Designing a minibinder against the transcriptional regulator MraZ

The starting design is an 88-residue helical minibinder that lies against a short helix and nearby loops of MraZ from an Alphaproteobacteria bacterium.

Target sequence: MALFTSTHLNRLDKKGRVSVPALWRLGLAKNSFNGIVVLPSYRARAIEGCGYDRLERLNELLQTPGAMSDTARGHAEAMMAKVETLQFDTEGRVVLPRSLSEYAGIAGEALFVGLGPIFEIWEPGGHGRHYSSAEERARTDQPSLRDIGLMGPKT

Starting design: MTKREKKLAKLESEIGITFFGLLIKEVGEEKLAKKSLSEVKKLFYEFVKKEKDFLKEKTKEVAKELGYTDEEVDIVMKSLLEKLKAAI

Backbone model:
Amino acid sequence: MALFTSTHLNRLDKKGRVSVPALWRLGLAKNSFNGIVVLPSYRARAIEGCGYDRLERLNELLQTPGAMSDTARGHAEAMMAKVETLQFDTEGRVVLPRSLSEYAGIAGEALFVGLGPIFEIWEPGGHGRHYSSAEERARTDQPSLRDIGLMGPKT
Amino acid sequence: MTKREKKLAKLESEIGITFFGLLIKEVGEEKLAKKSLSEVKKLFYEFVKKEKDFLKEKTKEVAKELGYTDEEVDIVMKSLLEKLKAAI
Repeated sequence: MALFTSTHLNRLDKKGRVSVPALWRLGLAKNSFNGIVVLPSYRARAIEGCGYDRLERLNELLQTPGAMSDTARGHAEAMMAKVETLQFDTEGRVVLPRSLSEYAGIAGEALFVGLGPIFEIWEPGGHGRHYSSAEERARTDQPSLRDIGLMGPKT
Repeated sequence: MTKREKKLAKLESEIGITFFGLLIKEVGEEKLAKKSLSEVKKLFYEFVKKEKDFLKEKTKEVAKELGYTDEEVDIVMKSLLEKLKAAI
């Protein structure tokens, strides 16, 4: 599992390309897909992201009888339907699809927020407003890539 | 510590964390969580040692963006391996 840490502010270019943090790309170097996996967050106006290895894990769980509750399976299927893979170019940038940047309100700058096994991509002002809003923080009943790791054995 | 020593120590710490993430992927989170600290230290050293050339090459590619030369990466990789071995 890649470890996404720290917060990074990066600019988008005119083509919608944005650099993914360098150490995050190093942590992804052994994945079969040279890029990131993203989807629109169900919990905020932001983008959730992870490495391809986490998408592979999600697929394994979906194909394993009894690995998931009905709720978790429904969330996994919803996420699988919305994920996009974004390949790194030779300079470590990805093109953010216009639909995702518009969903998150990202125009000139993107804030990459590491959360351990996953990361988020935000419009910088939206990140600040979200963490001050109790109502948005309370939407934990929605699917997230972070939930994939919560189904493992205890201890 | 000199400014250069602090610069190299920063890279060493950052790549150490990143390489541990790669170890977790290699071994599997569940299997690794069942091991003792001593076993984990040994696995980490053996992983970095086994993958040394690959990890060094990939580190050089990204470390240029962070302002490190290839020679500085070589120094840091050697230092990291020595510290991991000593920690066993």

From the binder's first helix, Glu14, Thr18, Phe19 and Leu22 cover the target's Leu23, Leu26, Gly27 and Lys30, while binder Lys25 reaches target Asn31 and Asp53. The third helix adds further packing and salt bridges, pairing binder Glu51 with target Lys30 and binder Glu65 with target Arg25. All structures and binding outcomes here are computed, not measured. Each trial alters the template, meaning the best design so far.

1. Binder Glu51 forms a salt bridge with target Lys30. What does E51N do? Prediction: affinity falls, and the template keeps glutamate. Asn51 still hydrogen bonds to the lysine, but a neutral amide probably cannot replace the attraction between opposite charges.

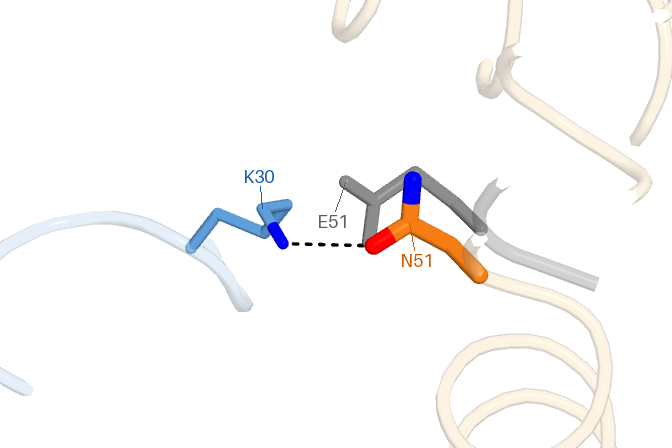
E51N beside target Lys30, with the old side chain in gray, the new one in orange and the target in blue. Throughout, dashed lines are the polar contacts of just the one model drawn; the description keeps to bonds found in a majority of the models.

2. Glu26, in the binder's first helix, has no steady contact with the target. How does E26I fare? Prediction: affinity falls, so the substitution is dropped. The variant cannot be placed on the target with confidence, which leaves the loss without a structural explanation.

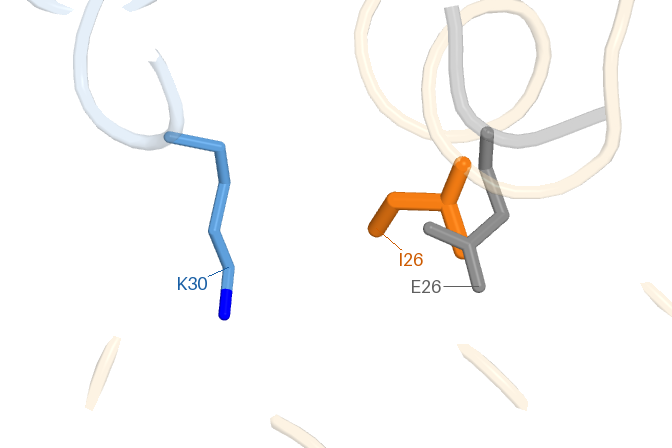
E26I with target Lys30.

3. Binder Thr18, in the first helix, rests against target Leu26. What follows from T18V? Prediction: affinity rises, and T18V enters the template. Val18 meets the same leucine. Valine has nearly threonine's shape, with a methyl in place of the hydroxyl, which likely suits this nonpolar neighbor better.

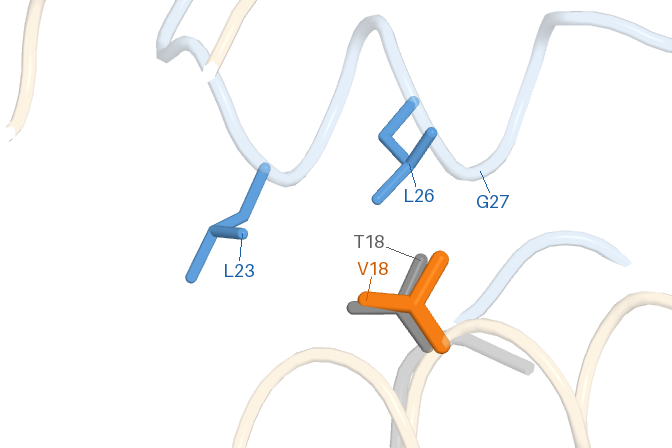
T18V with target Leu23, Leu26 and Gly27.

4. In the template's third helix, Glu65 touches target Ala22 and forms a salt bridge with target Arg25. What is the effect of E65L? Prediction: affinity falls sharply, and Glu65 stays. Leu65 only grazes the arginine. Binder Ile24 gains contact with target Met1, but binder Ile15 leaves target Leu26, and binder Gly21 loses its backbone hydrogen bond to Met1. The charge pair may help position the whole binder.

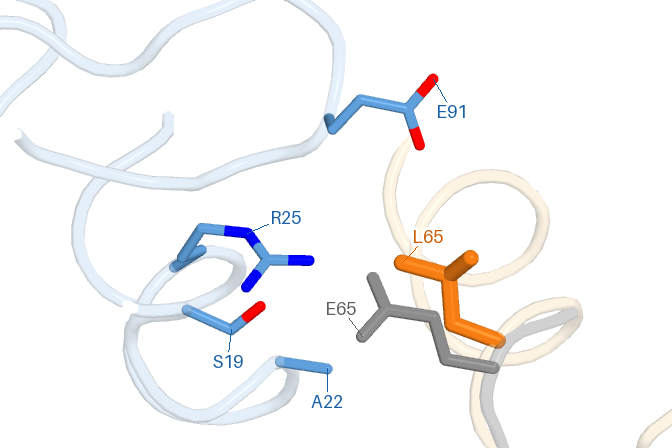
E65L with target Ser19, Ala22, Arg25 and Glu91.

5. Binder Val18 sits against target Leu26. How does V18M compare? Prediction: affinity falls, leaving valine in place. Met18 reaches target Leu23, Leu26 and Gly27, and binder Lys25 gains packing against target Asn31. Broader contact need not mean a better fit: the long, flexible methionine may be harder to accommodate than compact valine.

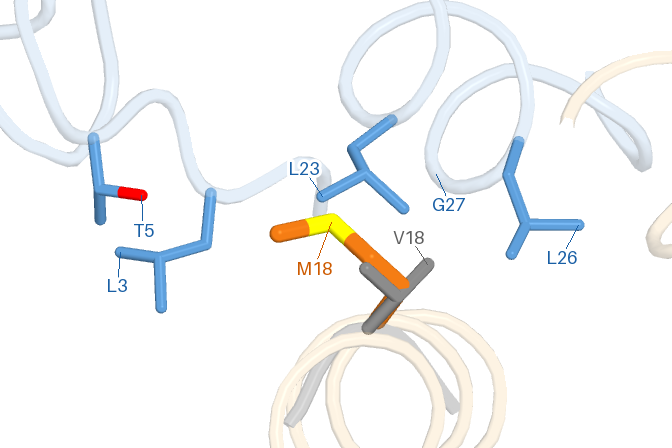
V18M with target Leu3, Thr5, Leu23, Leu26 and Gly27.

6. Ile24, in the binder's first helix, just brushes target Met1. What comes of I24L? Prediction: affinity is about the same, and the template is retained. Leu24 makes equally slight contact, so the difference in branching probably matters little here.

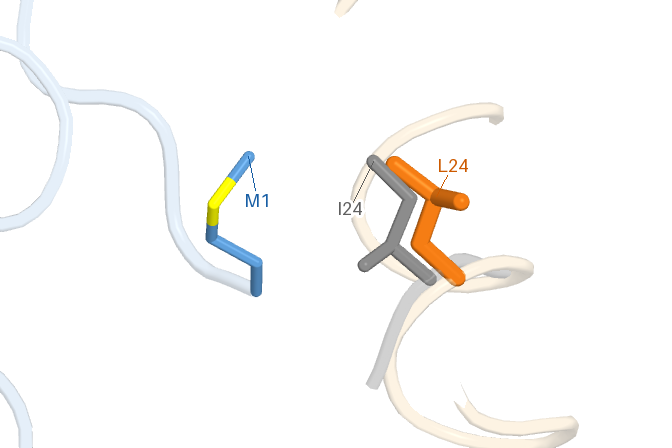
I24L with target Met1.

7. Binder Val18 offers target Leu26 a nonpolar surface. What happens with V18S? Prediction: affinity falls, and Val18 remains. Ser18 still touches Leu26 and hydrogen bonds to the backbone of target Leu23. Binder Ile17 and Ile24 also pick up target Leu3, and binder Lys25 meets target Lys30. These additions apparently fail to offset having a smaller, polar group among the target's leucines.

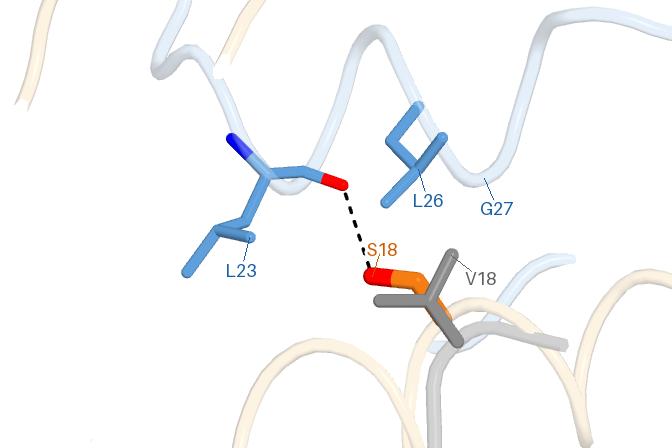
V18S with target Leu23, Leu26 and Gly27.

8. Leu22, in the binder's first helix, lies over target Gly27 and Lys30. What does L22I bring? Prediction: affinity rises, and the substitution is carried forward. Ile22 keeps both partners, while binder Val18 gains target Leu23 and binder Glu26 gains target Lys30. The backbone bond between binder Gly21 and target Met1 is lost. Branching nearer the backbone may seat the helix more snugly.

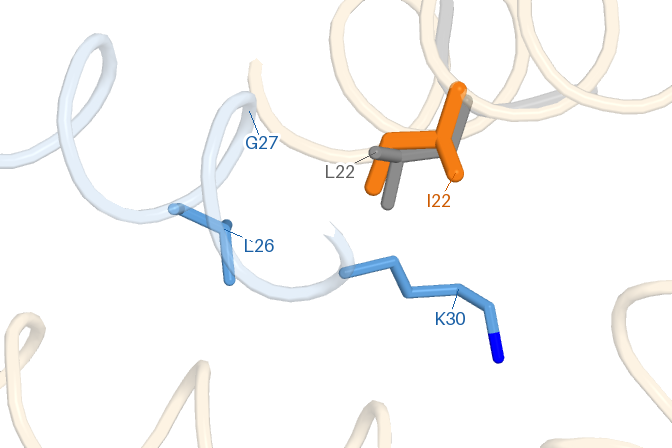
L22I with target Leu26, Gly27 and Lys30.

9. Binder Lys25, late in the first helix, now leans on target Asp53. How does K25G turn out? Prediction: affinity rises, making this the new template. Gly25 scarcely contacts target Met1, and binder Glu26 leaves target Lys30, but binder Gly21 regains its backbone bond to Met1. Removing the long side chain may make room for the target's amino terminus.

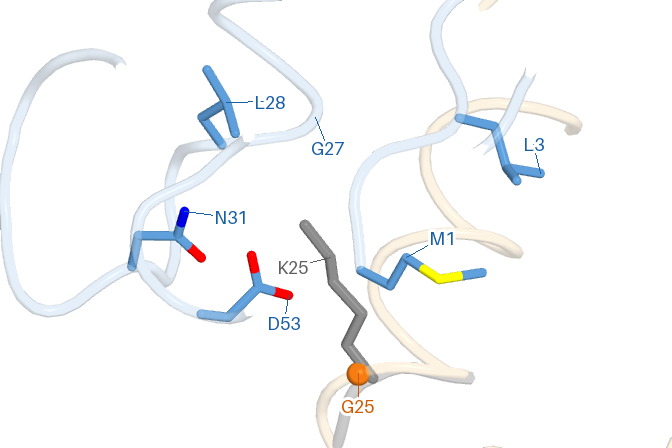
K25G with target Met1, Leu3, Gly27, Leu28, Asn31 and Asp53.

10. Binder Gly21, in the first helix, shares a backbone hydrogen bond with target Met1. What results from G21L? Prediction: affinity falls, and the leucine is not kept. Leu21 contacts target Leu3, and binder Glu26 returns to target Lys30, but the bond to Met1 disappears. The new packing seems not to repay that loss.

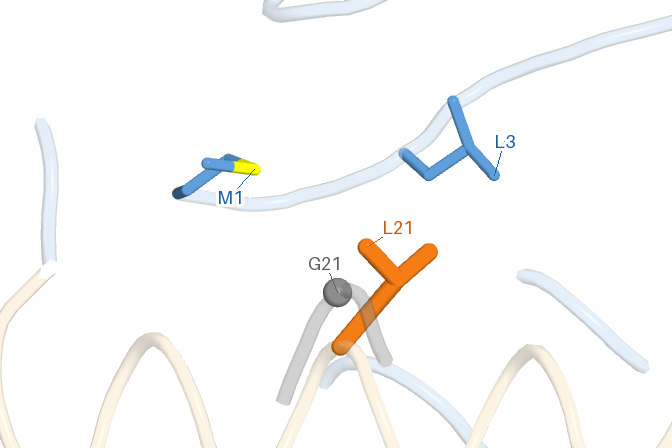
G21L with target Met1 and Leu3.

11. Phe44, in the binder's third helix, makes no lasting contact with the target. What does F44Y do? Prediction: affinity falls steeply, so Phe44 stays. No reliable bound arrangement emerges, and contacts cannot explain the result. The added hydroxyl could disturb the binder's own packing, though that is conjecture.

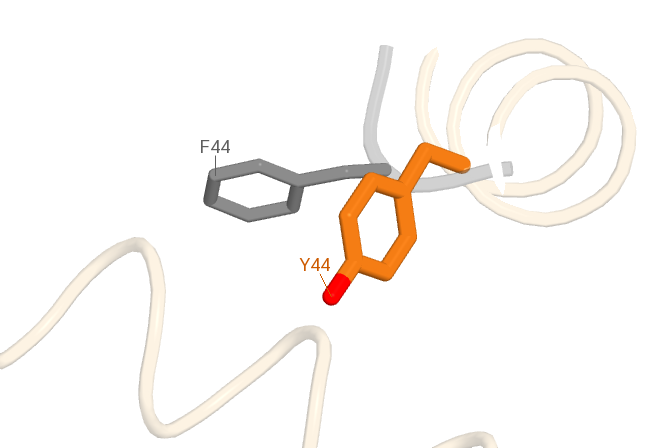
F44Y laid onto the template's pose, with no target residue close enough to draw.

12. Binder Phe19, in the first helix, presses against target Leu26. How does F19I fare? Prediction: affinity falls, and the template is unchanged. Ile19 has no consistent target contact. Although still hydrophobic, it probably lacks the reach of the aromatic ring.

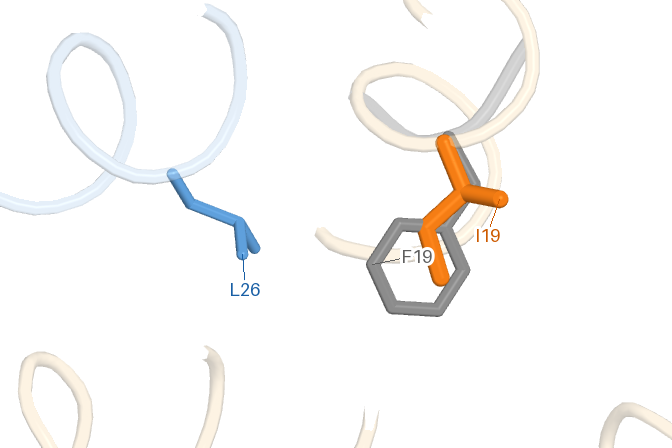
F19I with target Leu26.

13. Leu66, in the binder's third helix, covers target Ala22 and Leu23. What follows from L66R? Prediction: affinity falls, so leucine is retained. Arg66 touches the same residues, suggesting that the cost lies in putting a charged group beside a nonpolar patch.

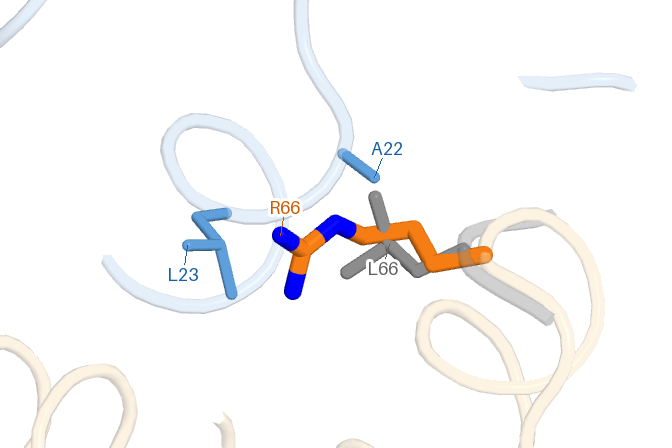
L66R with target Ala22 and Leu23.

14. Binder Ser13, in the first helix, has no regular partner on the target. What is the effect of S13R? Prediction: affinity holds roughly steady, and Ser13 stays. Arg13 finds no partner either, presumably because this position lies outside the interface.

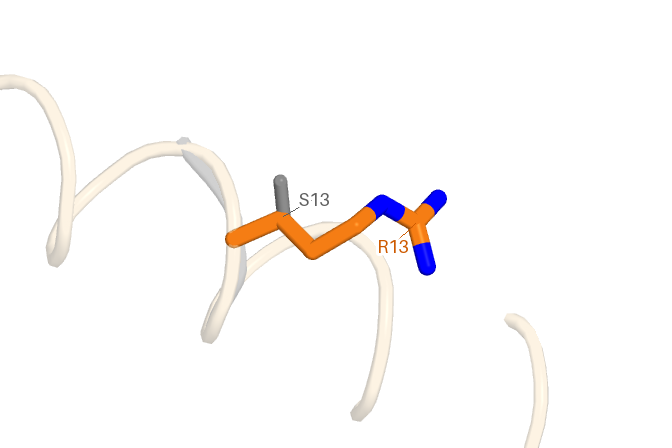
S13R, with no target residue near enough to show.

15. Binder Gly21 holds target Met1 through a bond between their backbones. What happens with G21Y? Prediction: affinity rises, and the template takes up G21Y. Tyr21 preserves that bond and lies against target Met1 and Leu3. Binder Ile22 adds its own backbone bond to Met1, and binder Glu26 regains target Lys30. Unlike leucine, the flat ring appears to add packing while keeping the target's terminus in place.

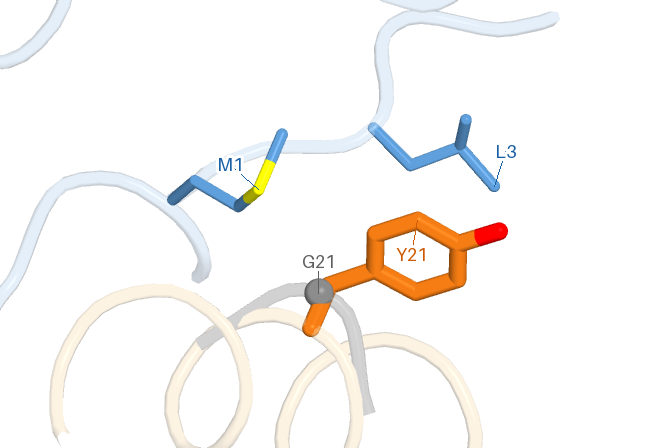
G21Y with target Met1 and Leu3.

16. Binder Glu26 now rests against target Lys30. How does E26Q compare? Prediction: affinity hardly moves, and glutamate is kept. Gln26 makes the same contact, which suggests that this pairing depends little on charge.

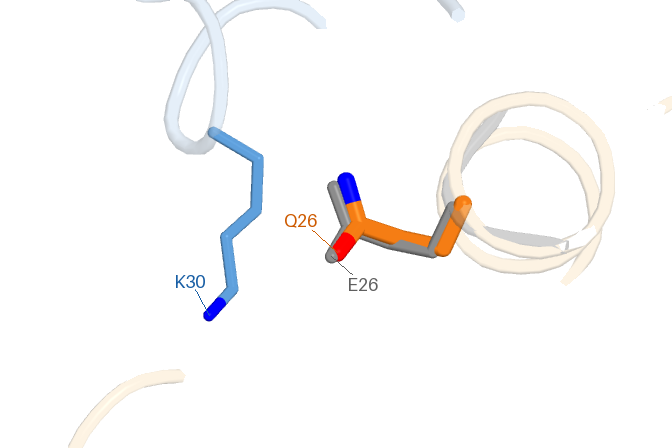
E26Q with target Lys30.

17. Phe54, in the binder's third helix, spans target Ala29 and Lys30. What comes of F54I? Prediction: affinity falls, leaving Phe54 in the template. Ile54 makes no steady target contact, and binder Glu26 also loses Lys30. The ring likely supplies the necessary reach and may help hold the lysine in position.

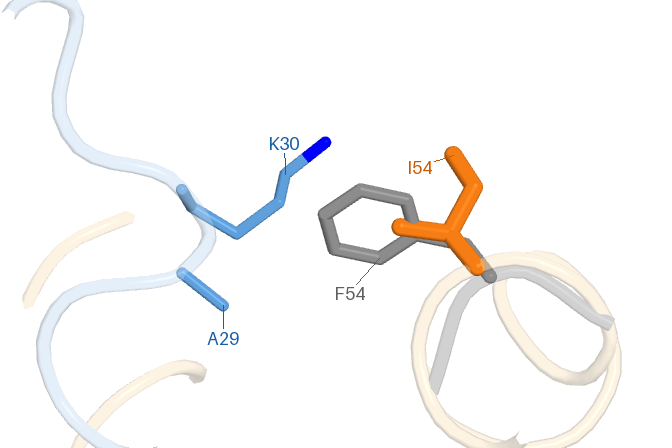
F54I with target Ala29 and Lys30.

18. Binder Glu51 still pairs its charge with target Lys30. What does E51V do? Prediction: affinity falls a long way, and Glu51 remains. Val51 does not engage the target, and binder Phe54 and Lys58 both leave target Ala29. Binder Glu26 takes over the salt bridge to Lys30, while binder Lys58 and Val62 meet target Leu26 and Leu23, respectively. A bridge from the first helix apparently cannot replace one that anchors the third.

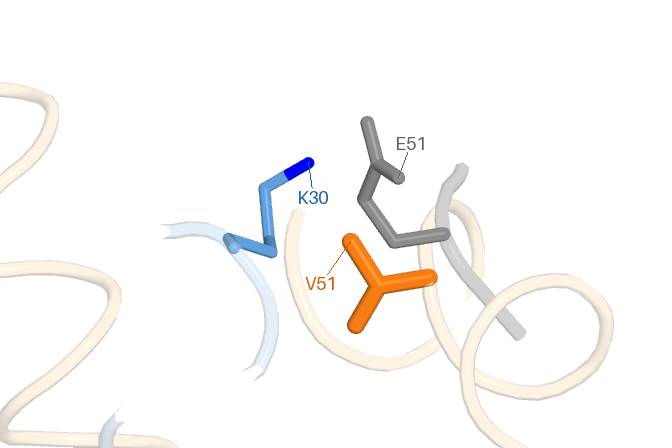
E51V with target Lys30.

The best design overall carries T18V, G21Y, L22I and K25G. Its predicted affinity is far above that of the starting design, and its interface is modelled with confidence.

Final design: MTKREKKLAKLESEIGIVFFYILIGEVGEEKLAKKSLSEVKKLFYEFVKKEKDFLKEKTKEVAKELGYTDEEVDIVMKSLLEKLKAAI

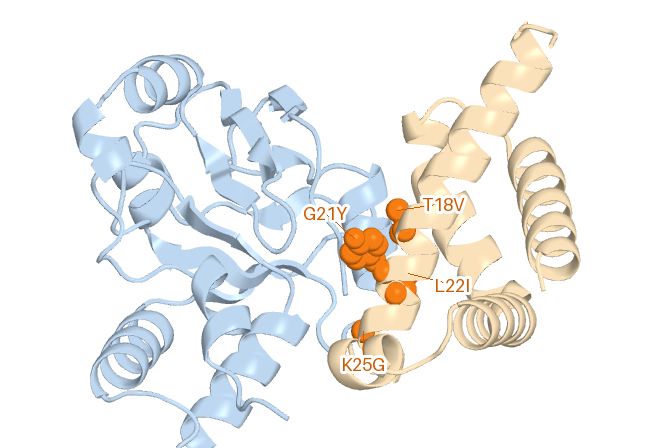
The final complex, with the target in pale blue, the binder in pale orange and the side chains that differ from the start as orange spheres.

The predictions favor a hydrophobic face over the target's helix, flanked by acidic anchors. Binder Glu51 and Glu65 pair with target Lys30 and Arg25. The nonpolar replacements tried at these positions cost a great deal of predicted affinity, and even a hydrogen-bonding asparagine at 51 falls short.

On the binder's hydrophobic face, the preference is for compact valine at 18 over threonine, serine or methionine, and for isoleucine over leucine at 22. Phenylalanines at 19 and 54 reach surfaces that isoleucine misses, and position 66 does better with leucine than with charged arginine. Beside the target's amino terminus, the models favor glycine at binder position 25 and tyrosine at 21, which adds packing while preserving backbone hydrogen bonding to target Met1.

Binder positions 13, 24 and 26 tolerate S13R, I24L and E26Q without clear gain, but E26I and especially F44Y warn that a residue with no steady target contact is not necessarily free to change. Above all, the predictions argue against giving up the salt bridges, replacing the interface rings with shorter side chains, or trading the backbone bond to target Met1 for extra packing.